# Side-chain chemistry of a minibinder against a Pseudooceanicola DNA breaking-rejoining protein

A surface that mixes acidic, basic and hydrophobic groups poses a chemical problem: a binder must cover the nonpolar parts without leaving the charges and backbone amides short of partners. The site studied here was such a surface, formed by strands, loops and short helices of a DNA breaking-rejoining protein from Pseudooceanicola nanhaiensis (possibly one domain of it). All structures and binding effects were computational predictions, with no experimental measurements.

Target sequence: MPKPLRHILAPLCLAAAIATPAAAHQPGDLRIELDPVAGTATIESSLTGHATADYHFGGRSGQTMSADVAVIAGEGPVFFDVLPPGSDYEAMFVGRTQGRAGRMSLAESGDYTLRLYLWGDAREGGRTVGYRLRVALD

Starting 68-residue minibinder: MTKEEFKEIVEKLRLDPGSSPNDFYDDMLKIIAFSLPKEEKEEFKKVKEQSKEEQKKIVDEFIEKVLQ

A model of the two together, with the target as the first chain:
């Protein structure tokens, strides 16, 4: 009597995951939707290798912006830079020098950009790194 | 930005083990551009279009002048 293929069914039973996979990583341009009462947003996503993720938010002159990024899966590092409105090159915050958390006053009203990226071996080795980005604007 | 803050940024970028020499100069160009008055920013952005060797010279001269 040949054995039934129970070892195939056992992996299938174990793979009967009820958990919904997280939404696919969306590189490129995204708009941050802040909580209208708390003025905050939390974003969990991932980056691979040389990819960057740009998060846009509207700021007004005189507001204070704070942000932090943490690795939640894989092995970093992950950093962010902050670009002022109209910039394609300037940086008012460079995470590699100023840390993975920053607080800064907005001198201009307009669209700001948080640019997330990997560095070192994570970038060069093509690793996928999960992160949590928190942003507050008050 | 104060002279001491600028000095700390330069030191941290030079010591960044994940950075190539070109990465250092690319980062310095971004930081210098942000630090300049509006009138000088537009002229400074043209430095991006110059050779890497010229960019390095301009950045090194700026750093030396500020940190003197």
């Amino acid at each position: 009597m040949p054995k039934p293929l129970r070892h195939i069914l056992a992996p299938l039973c174990l793979a009967a995951a009820i958990a919904t996979p997280a939404a696919a990583h969306q590189p490129g341009d995204l708009r941050i939707e802040l909580d209208p009462v708390a003025g905050t947003a939390t974003i969990e996503s991932s980056l691979t290798g040389h990819a960057t993720a740009d998060y846009h938010f509207g700021g007004r002159s005189g507001q204070t912006m704070s942000a932090d990024v943490a690795v939640i899966a894989g092995e970093g590092p992950v950093f962010f830079d902050v670009l002022p409105p109209g910039s394609d090159y300037e940086a008012m915050f460079v995470g590699r020098t100023q840390g993975r958390a920053g607080r800064m006053s907005l001198a201009e009203s307009g669209d700001y950009t948080l640019r997330l990226y990997l560095w070192g071996d994570a970038r060069e080795g093509g690793r996928t790194v999960g992160y949590r980005l928190r942003v507050a604007l008050d | 930005m104060t002279k001491e803050e600028f000095k700390e940024i330069v030191e941290k970028l030079r010591l960044d083990p994940g950075s190539s020499p070109n990465d250092f100069y690319d980062d310095m160009l971004k930081i210098i551009a942000f630090s300049l008055p509006k009138e000088e920013k537009e002229e400074f952005k043209k430095v991006k279009e110059q050779s890497k060797e010229e960019q390095k010279k301009i950045v090194d001269e700026f750093i030396e002048k500020v940190l003197q």

Each candidate carried two swaps in the binder and was compared with the best design so far, so neither swap's effect was measured in isolation.

## 1. D16L and F34I

D16L with F34I greatly decreased predicted affinity. The binder's loop residue D16 had formed a salt bridge with target R96 and a hydrogen bond to W119, neither possible for a leucine side chain. F34, in helix 2, had lain against target P84, A91 and M92. No reliable complex emerged, so the new contacts were unknown.

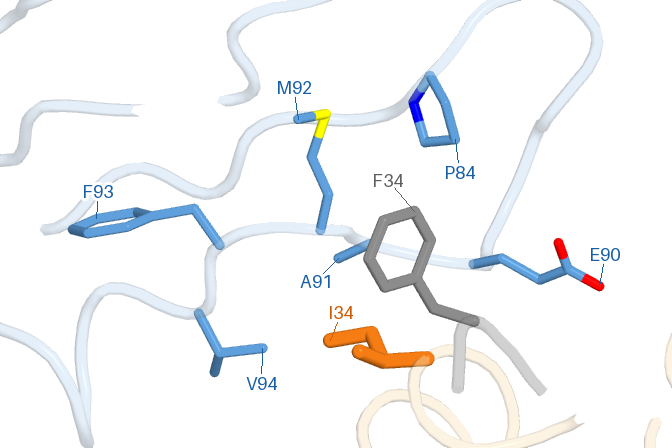
F34I near target P84, A91 and M92, with the old side chain gray, the new one orange and target residues blue. The close-ups each come from a single predicted structure, whose polar contacts are dashed; some don't hold up in repeat predictions, and the text doesn't count them.

## 2. A33Y and K45R

With A33Y and K45R, the candidate was predicted to bind far more weakly. A33, in helix 2, had only grazed target E90, and K45, in helix 3, had no lasting target contact. Tyrosine may have crowded the target loop, but without a dependable pose the contacts offered no explanation.

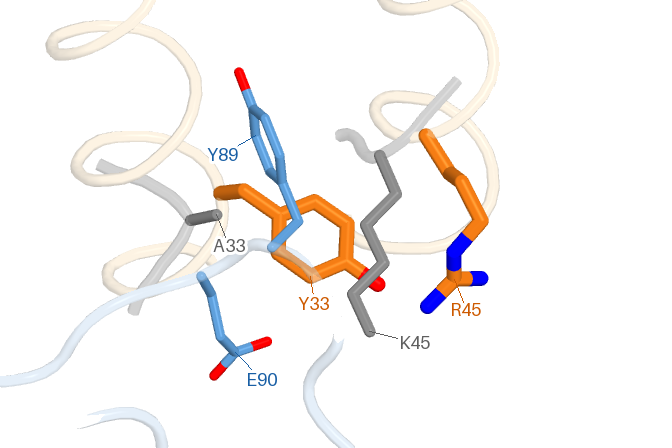
A33Y and K45R with target Y89 and E90.

## 3. K12R and K41A

K12R and K41A together reduced predicted binding. In helix 1, K12 had rested on target T97 and hydrogen-bonded to its backbone, while K41 in helix 3 had paired with target E90. The binder could not be placed reliably. Arginine kept the first charge but alanine removed the second, a plausible cost.

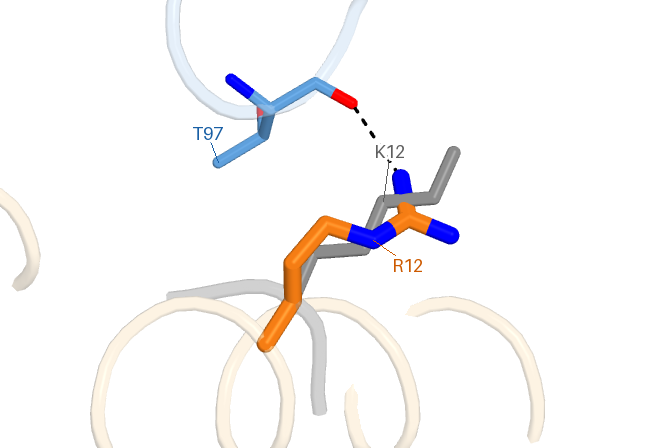
K12R beside target T97.

## 4. G18Q and K30Q

Predicted binding was essentially unchanged by G18Q and K30Q, which were not kept. Loop residue G18 had hardly reached the target, whereas Q18 lay against target G120. In helix 2, Q30 preserved lysine's packing on target Y89 and E90, adding packing and a backbone-to-backbone hydrogen bond with A91. Binder F34 gained contact with E90, but D16 lost its salt bridge to target R96, so gains and losses may have cancelled.

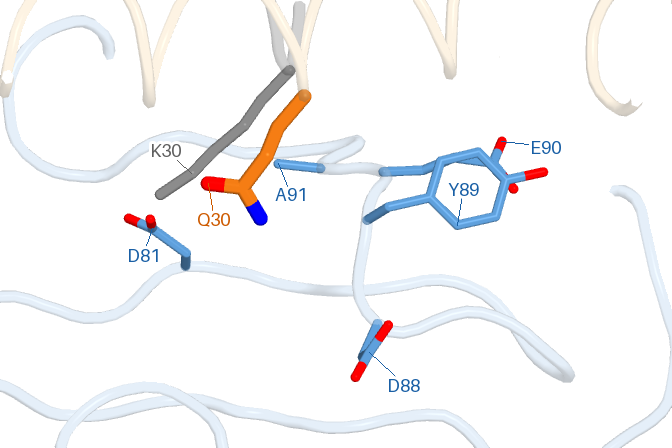
K30Q near target Y89, E90 and A91.

## 5. K12E and G18I

Predicted affinity decreased with K12E and G18I, and no trustworthy pose was found. Glutamate could not donate lysine's hydrogen bond to the backbone of target T97. Isoleucine put a beta-branched side chain in place of a flexible glycine, which may have strained the binder loop.

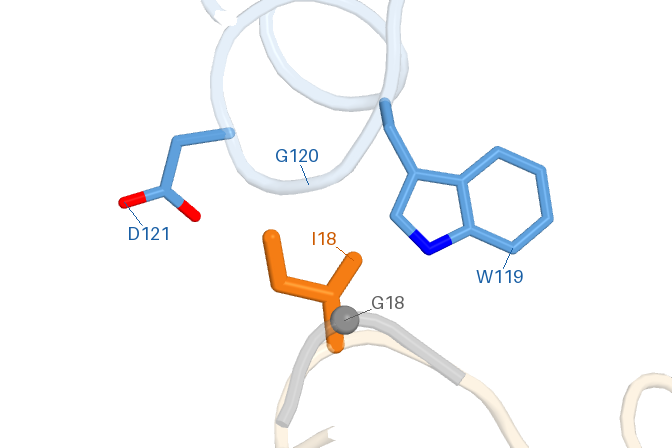
G18I laid onto the earlier design's pose, near target W119, G120 and D121.

## 6. D26K and K30N

D26K plus K30N was expected to reduce affinity sharply. Binder D26, in helix 2, had no persistent partner, while K30 had packed against target Y89 and E90. Asparagine may have been too short to do likewise, although the binding mode was too uncertain to tell.

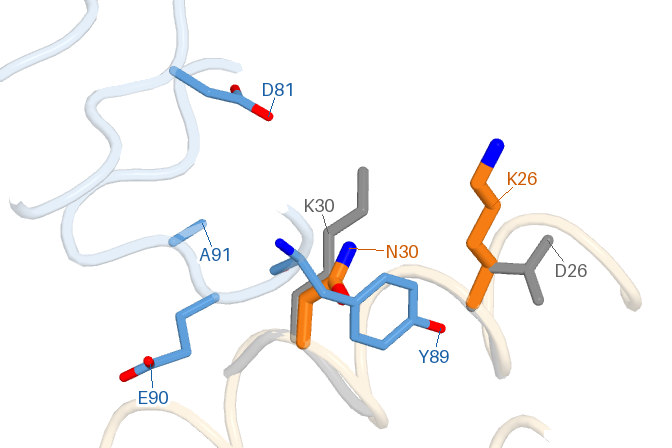
K30N and D26K laid onto the earlier design's pose, near target D81, Y89 and E90.

## 7. K30Y and I31V

The candidate with K30Y and I31V was predicted to bind much more weakly. A rigid ring replaced the flexible lysine beside target Y89 and E90, and valine shortened the helix 2 side chain that had touched target V94. With no credible pose, the cause remained open.

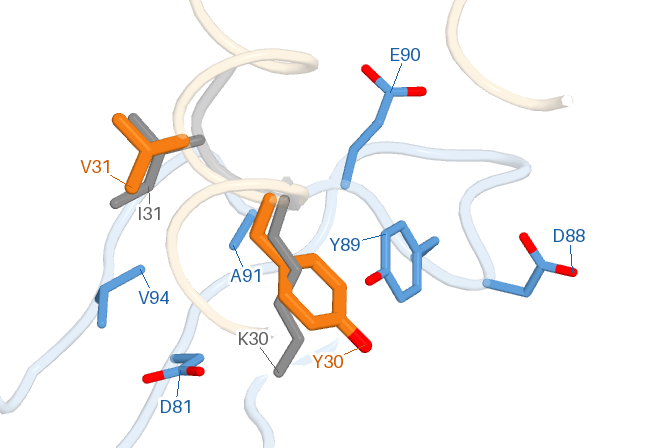
K30Y and I31V laid onto the earlier design's pose, near target Y89, E90 and V94.

## 8. I9V and D16A

I9V and D16A lowered predicted affinity and left the pose unresolved. Valine trimmed a helix 1 side chain that had rested on target T97. Alanine removed the carboxylate that had engaged target R96 and W119, again suggesting some value in an acid there.

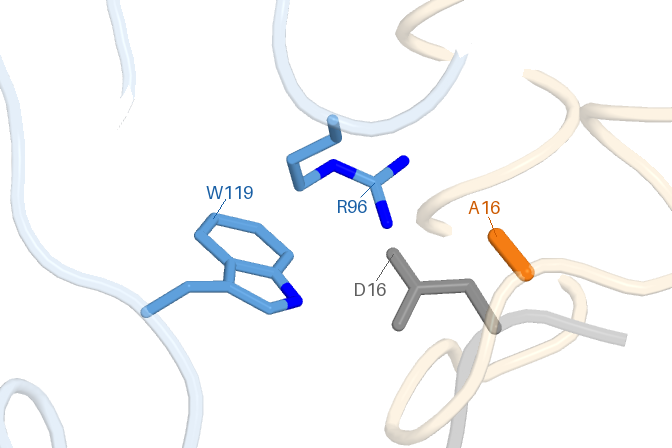
D16A near target R96 and W119.

## 9. K12S and F34G

Predicted binding was greatly reduced by K12S and F34G. Serine probably lacked lysine's reach toward target T97. Glycine gave up the ring that had covered target P84, A91 and M92, and it also tends to destabilize helices. No reliable complex was available to test either idea.

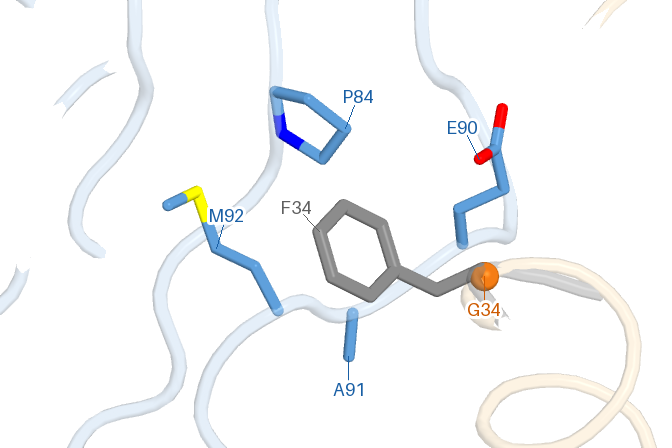
F34G laid onto the earlier design's pose, near target P84, A91 and M92.

## 10. F34Q and K48R

F34Q and K48R greatly increased predicted affinity, and both were carried forward. Binder Q34 exchanged phenylalanine's nonpolar packing for hydrogen bonds to the backbone of target M92 and to Q98. An amide can both donate and accept such bonds, which suits an exposed strand backbone. In helix 3, R48 retained lysine's packing on target Y89 and added a salt bridge to D88.

The binder also shifted. Its S19 gained a hydrogen bond to target R96, and its D26 a salt bridge to R123. The predicted gain came despite binder K12 losing its hydrogen bond and packing with target T97, D16 losing its bond to W119, and D23 approaching the like-charged E124.

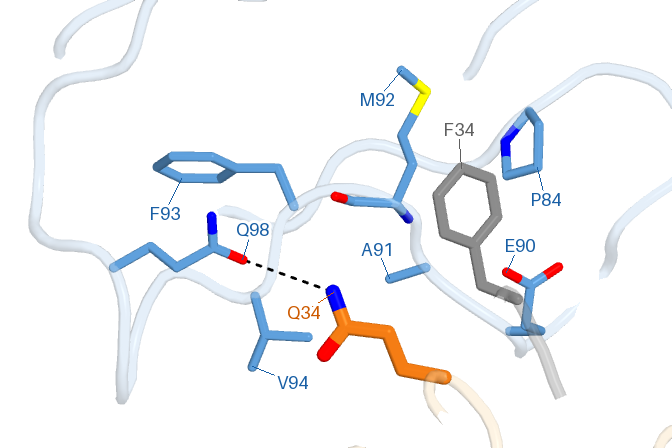
F34Q near target M92, V94 and Q98.

## 11. K12T and L29F

K12T with L29F was expected to reduce affinity substantially. Binder K12 now only brushed target T97, as L29 in helix 2 brushed Y89. Such marginal contacts did not account for the result, and the candidate had no dependable pose.

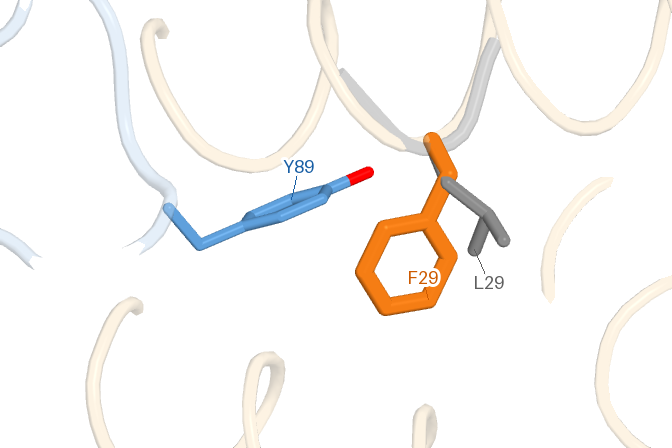
L29F laid onto the earlier design's pose, beside target Y89.

## 12. G18L and I31V

Predicted binding was improved by G18L and I31V, giving a new best design so far. Where glycine had skimmed target W119 and G120, L18 made a hydrophobic contact with P77. Binder I31 had packed against target V94 and T97, but V31 only grazed T97. As the pose shifted, binder K30 settled onto V94, perhaps using the space released. I31V had also appeared in candidate 7, so its effect probably depended on the accompanying residues.

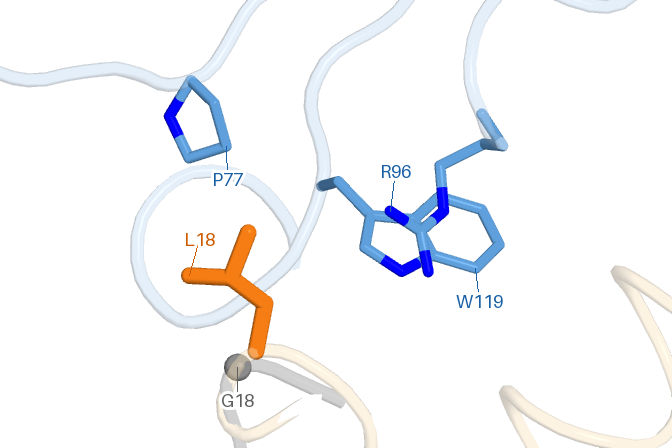
G18L near target P77, R96 and W119.

## 13. D27Y and Q34F

Predicted affinity fell steeply with D27Y and Q34F. In helix 2, D27 had packed on target R96 and W119 and formed a salt bridge with R96. Y27 instead hydrogen-bonded to target D81 and lay against D81 and V94. F34 returned to target P84, A91 and M92, giving up glutamine's hydrogen bonds.

In the shifted pose, binder L18 moved from target P77 to W119, D23 switched from R123 to R96, and S19 lost its bond to W119. The new contacts, which included K12 packing on target T97, apparently did not repay the disrupted polar network.

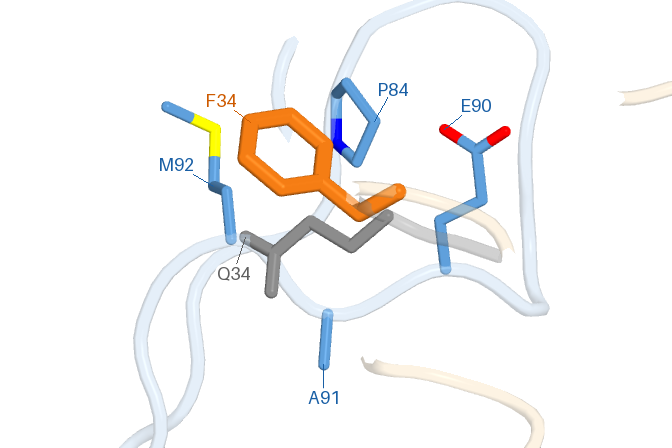
Q34F near target P84, A91 and M92, with the old binder laid onto the new pose.

## 14. S19K and V31I

With S19K and V31I, far weaker binding was predicted. The binder's loop residue S19 had hydrogen-bonded to target R96 and W119, and lysine would bring a long, positive side chain near that arginine. Restoring I31 may also have crowded K30. Both readings were tentative because the pose was unreliable.

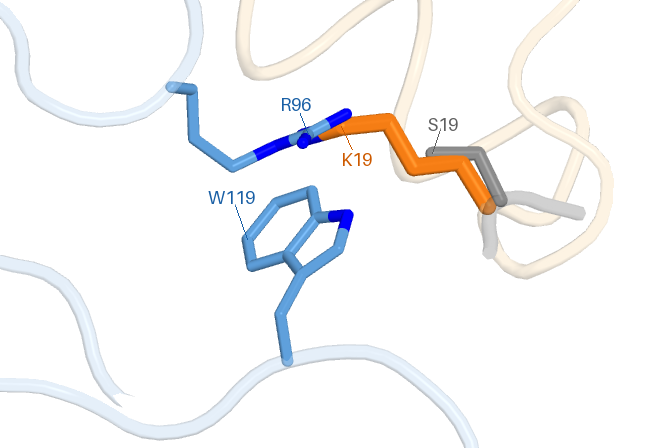
S19K laid onto the earlier design's pose, near target R96 and W119.

## 15. D27K and K41E

D27K and K41E strongly reduced predicted binding and yielded no convincing complex. Each reversed the binder's charge in a salt bridge, D27 with target R96 and K41 with target E90. Repulsion at either site was a likely cause.

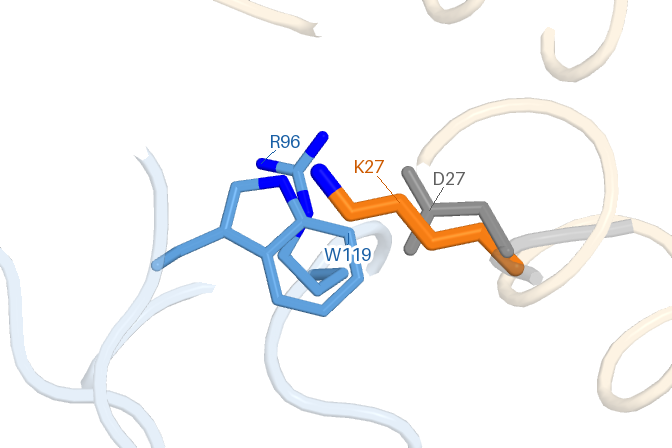
D27K laid onto the earlier design's pose, near target R96 and W119.

## 16. D16E and Q34I

The pairing of D16E and Q34I was expected to reduce affinity greatly. Glutamate kept the charge facing target R96 but lengthened the side chain. Isoleucine could not reproduce glutamine's hydrogen bonds to target M92 and Q98. That seemed the larger chemical change, though no firm pose supported the inference.

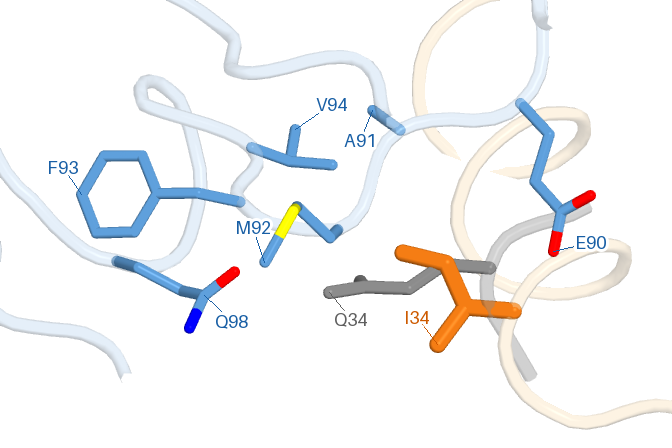
Q34I near target M92, V94 and Q98.

## 17. D27N and L29M

Predicted affinity dropped markedly with D27N and L29M, and the binder's placement became uncertain. Asparagine kept aspartate's approximate shape but lost the charge that paired with target R96. Since L29 had scarcely touched target Y89, the missing charge was the more obvious suspect.

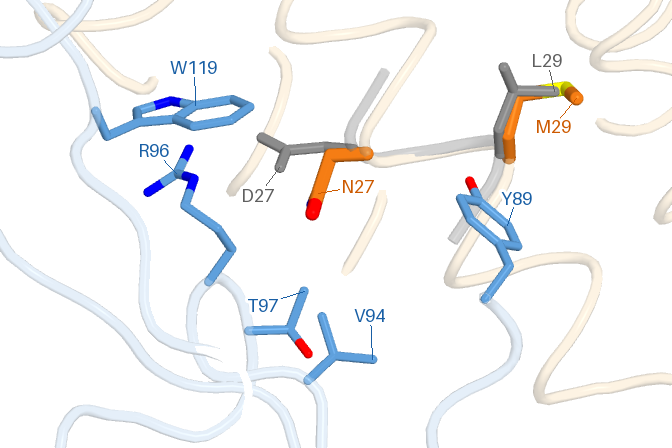
D27N and L29M laid onto the earlier design's pose, near target Y89, R96 and W119.

## 18. L18P and K30L

The L18P and K30L candidate was predicted to bind far more weakly, without a well-defined pose. Proline would constrain the loop where leucine had met target P77. Binder K30 had packed on target Y89 and V94, with a backbone hydrogen bond to Y89 and a salt bridge to D81. Leucine could supply nonpolar surface but not that charge.

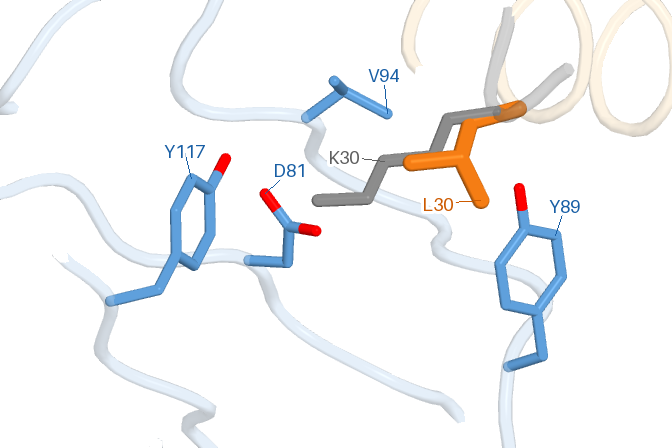
K30L laid onto the earlier design's pose, near target D81, Y89 and V94.

## 19. I9R and D27I

I9R together with D27I caused a large decrease in predicted affinity. Whereas I9 had only brushed target T97, R9 packed against and hydrogen-bonded to both T97 and Q98. I27 still touched target R96 and W119 but formed no salt bridge. The pose shifted, breaking the bonds from binder S19 to target W119 and from D23 to R123. Added contacts on helix 1 apparently could not offset these losses.

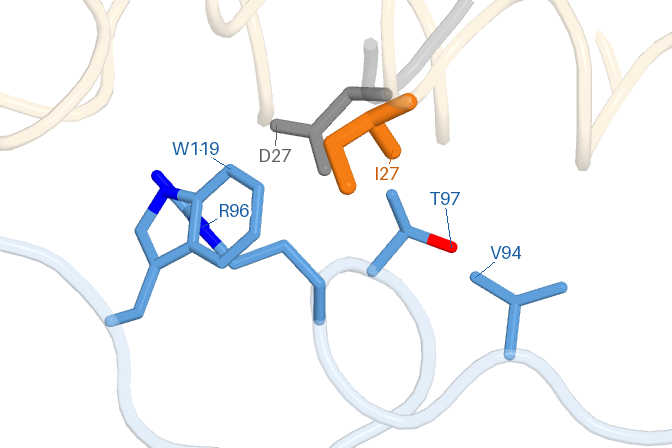
D27I near target R96 and W119.

## The final design and what the predictions favored

Candidate 12 was the best overall. It carried G18L, I31V, F34Q and K48R, had a confidently modelled interface, and was predicted to bind far more tightly than the starting design.

Final sequence: MTKEEFKEIVEKLRLDPLSSPNDFYDDMLKVIAQSLPKEEKEEFKKVREQSKEEQKKIVDEFIEKVLQ

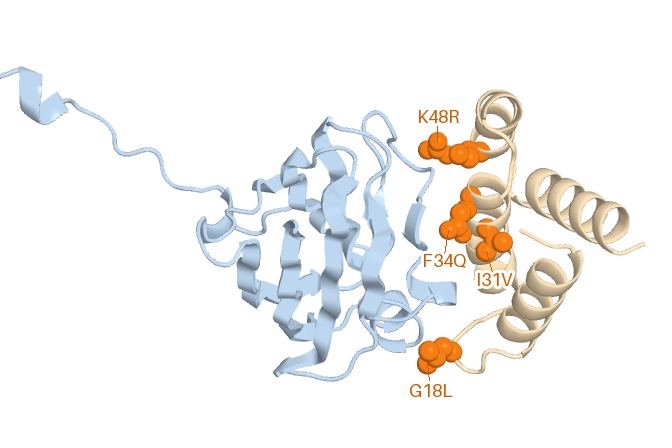
The final complex, with the target pale blue, the binder pale orange and the side chains that differ from the start as orange spheres.

The predictions favored acids and a small hydrogen-bonding residue around target R96, W119 and R123. Binder D16 and D27 paired with R96, D23 paired with R123, and S19 bonded to R96 and W119. Position 27 gave the most consistent signal: predicted affinity fell sharply in every candidate lacking the aspartate, although each carried a second swap.

On the acidic side of the site, the predictions favored long, basic side chains: binder K30 for target D81, K41 for E90 and R48 for D88, with K30 and R48 also packing on Y89. Glutamine was favored at position 34, bonding to the target's M92 backbone and Q98. Leucine at 18, against target P77, was favored together with the smaller valine at 31, while binder K12 and L13 met target T97.

The changes to avoid, on these predictions, were removing or reversing paired charges, placing lysine at 19 beside target R96, and replacing the amide at 34 with a hydrophobic side chain.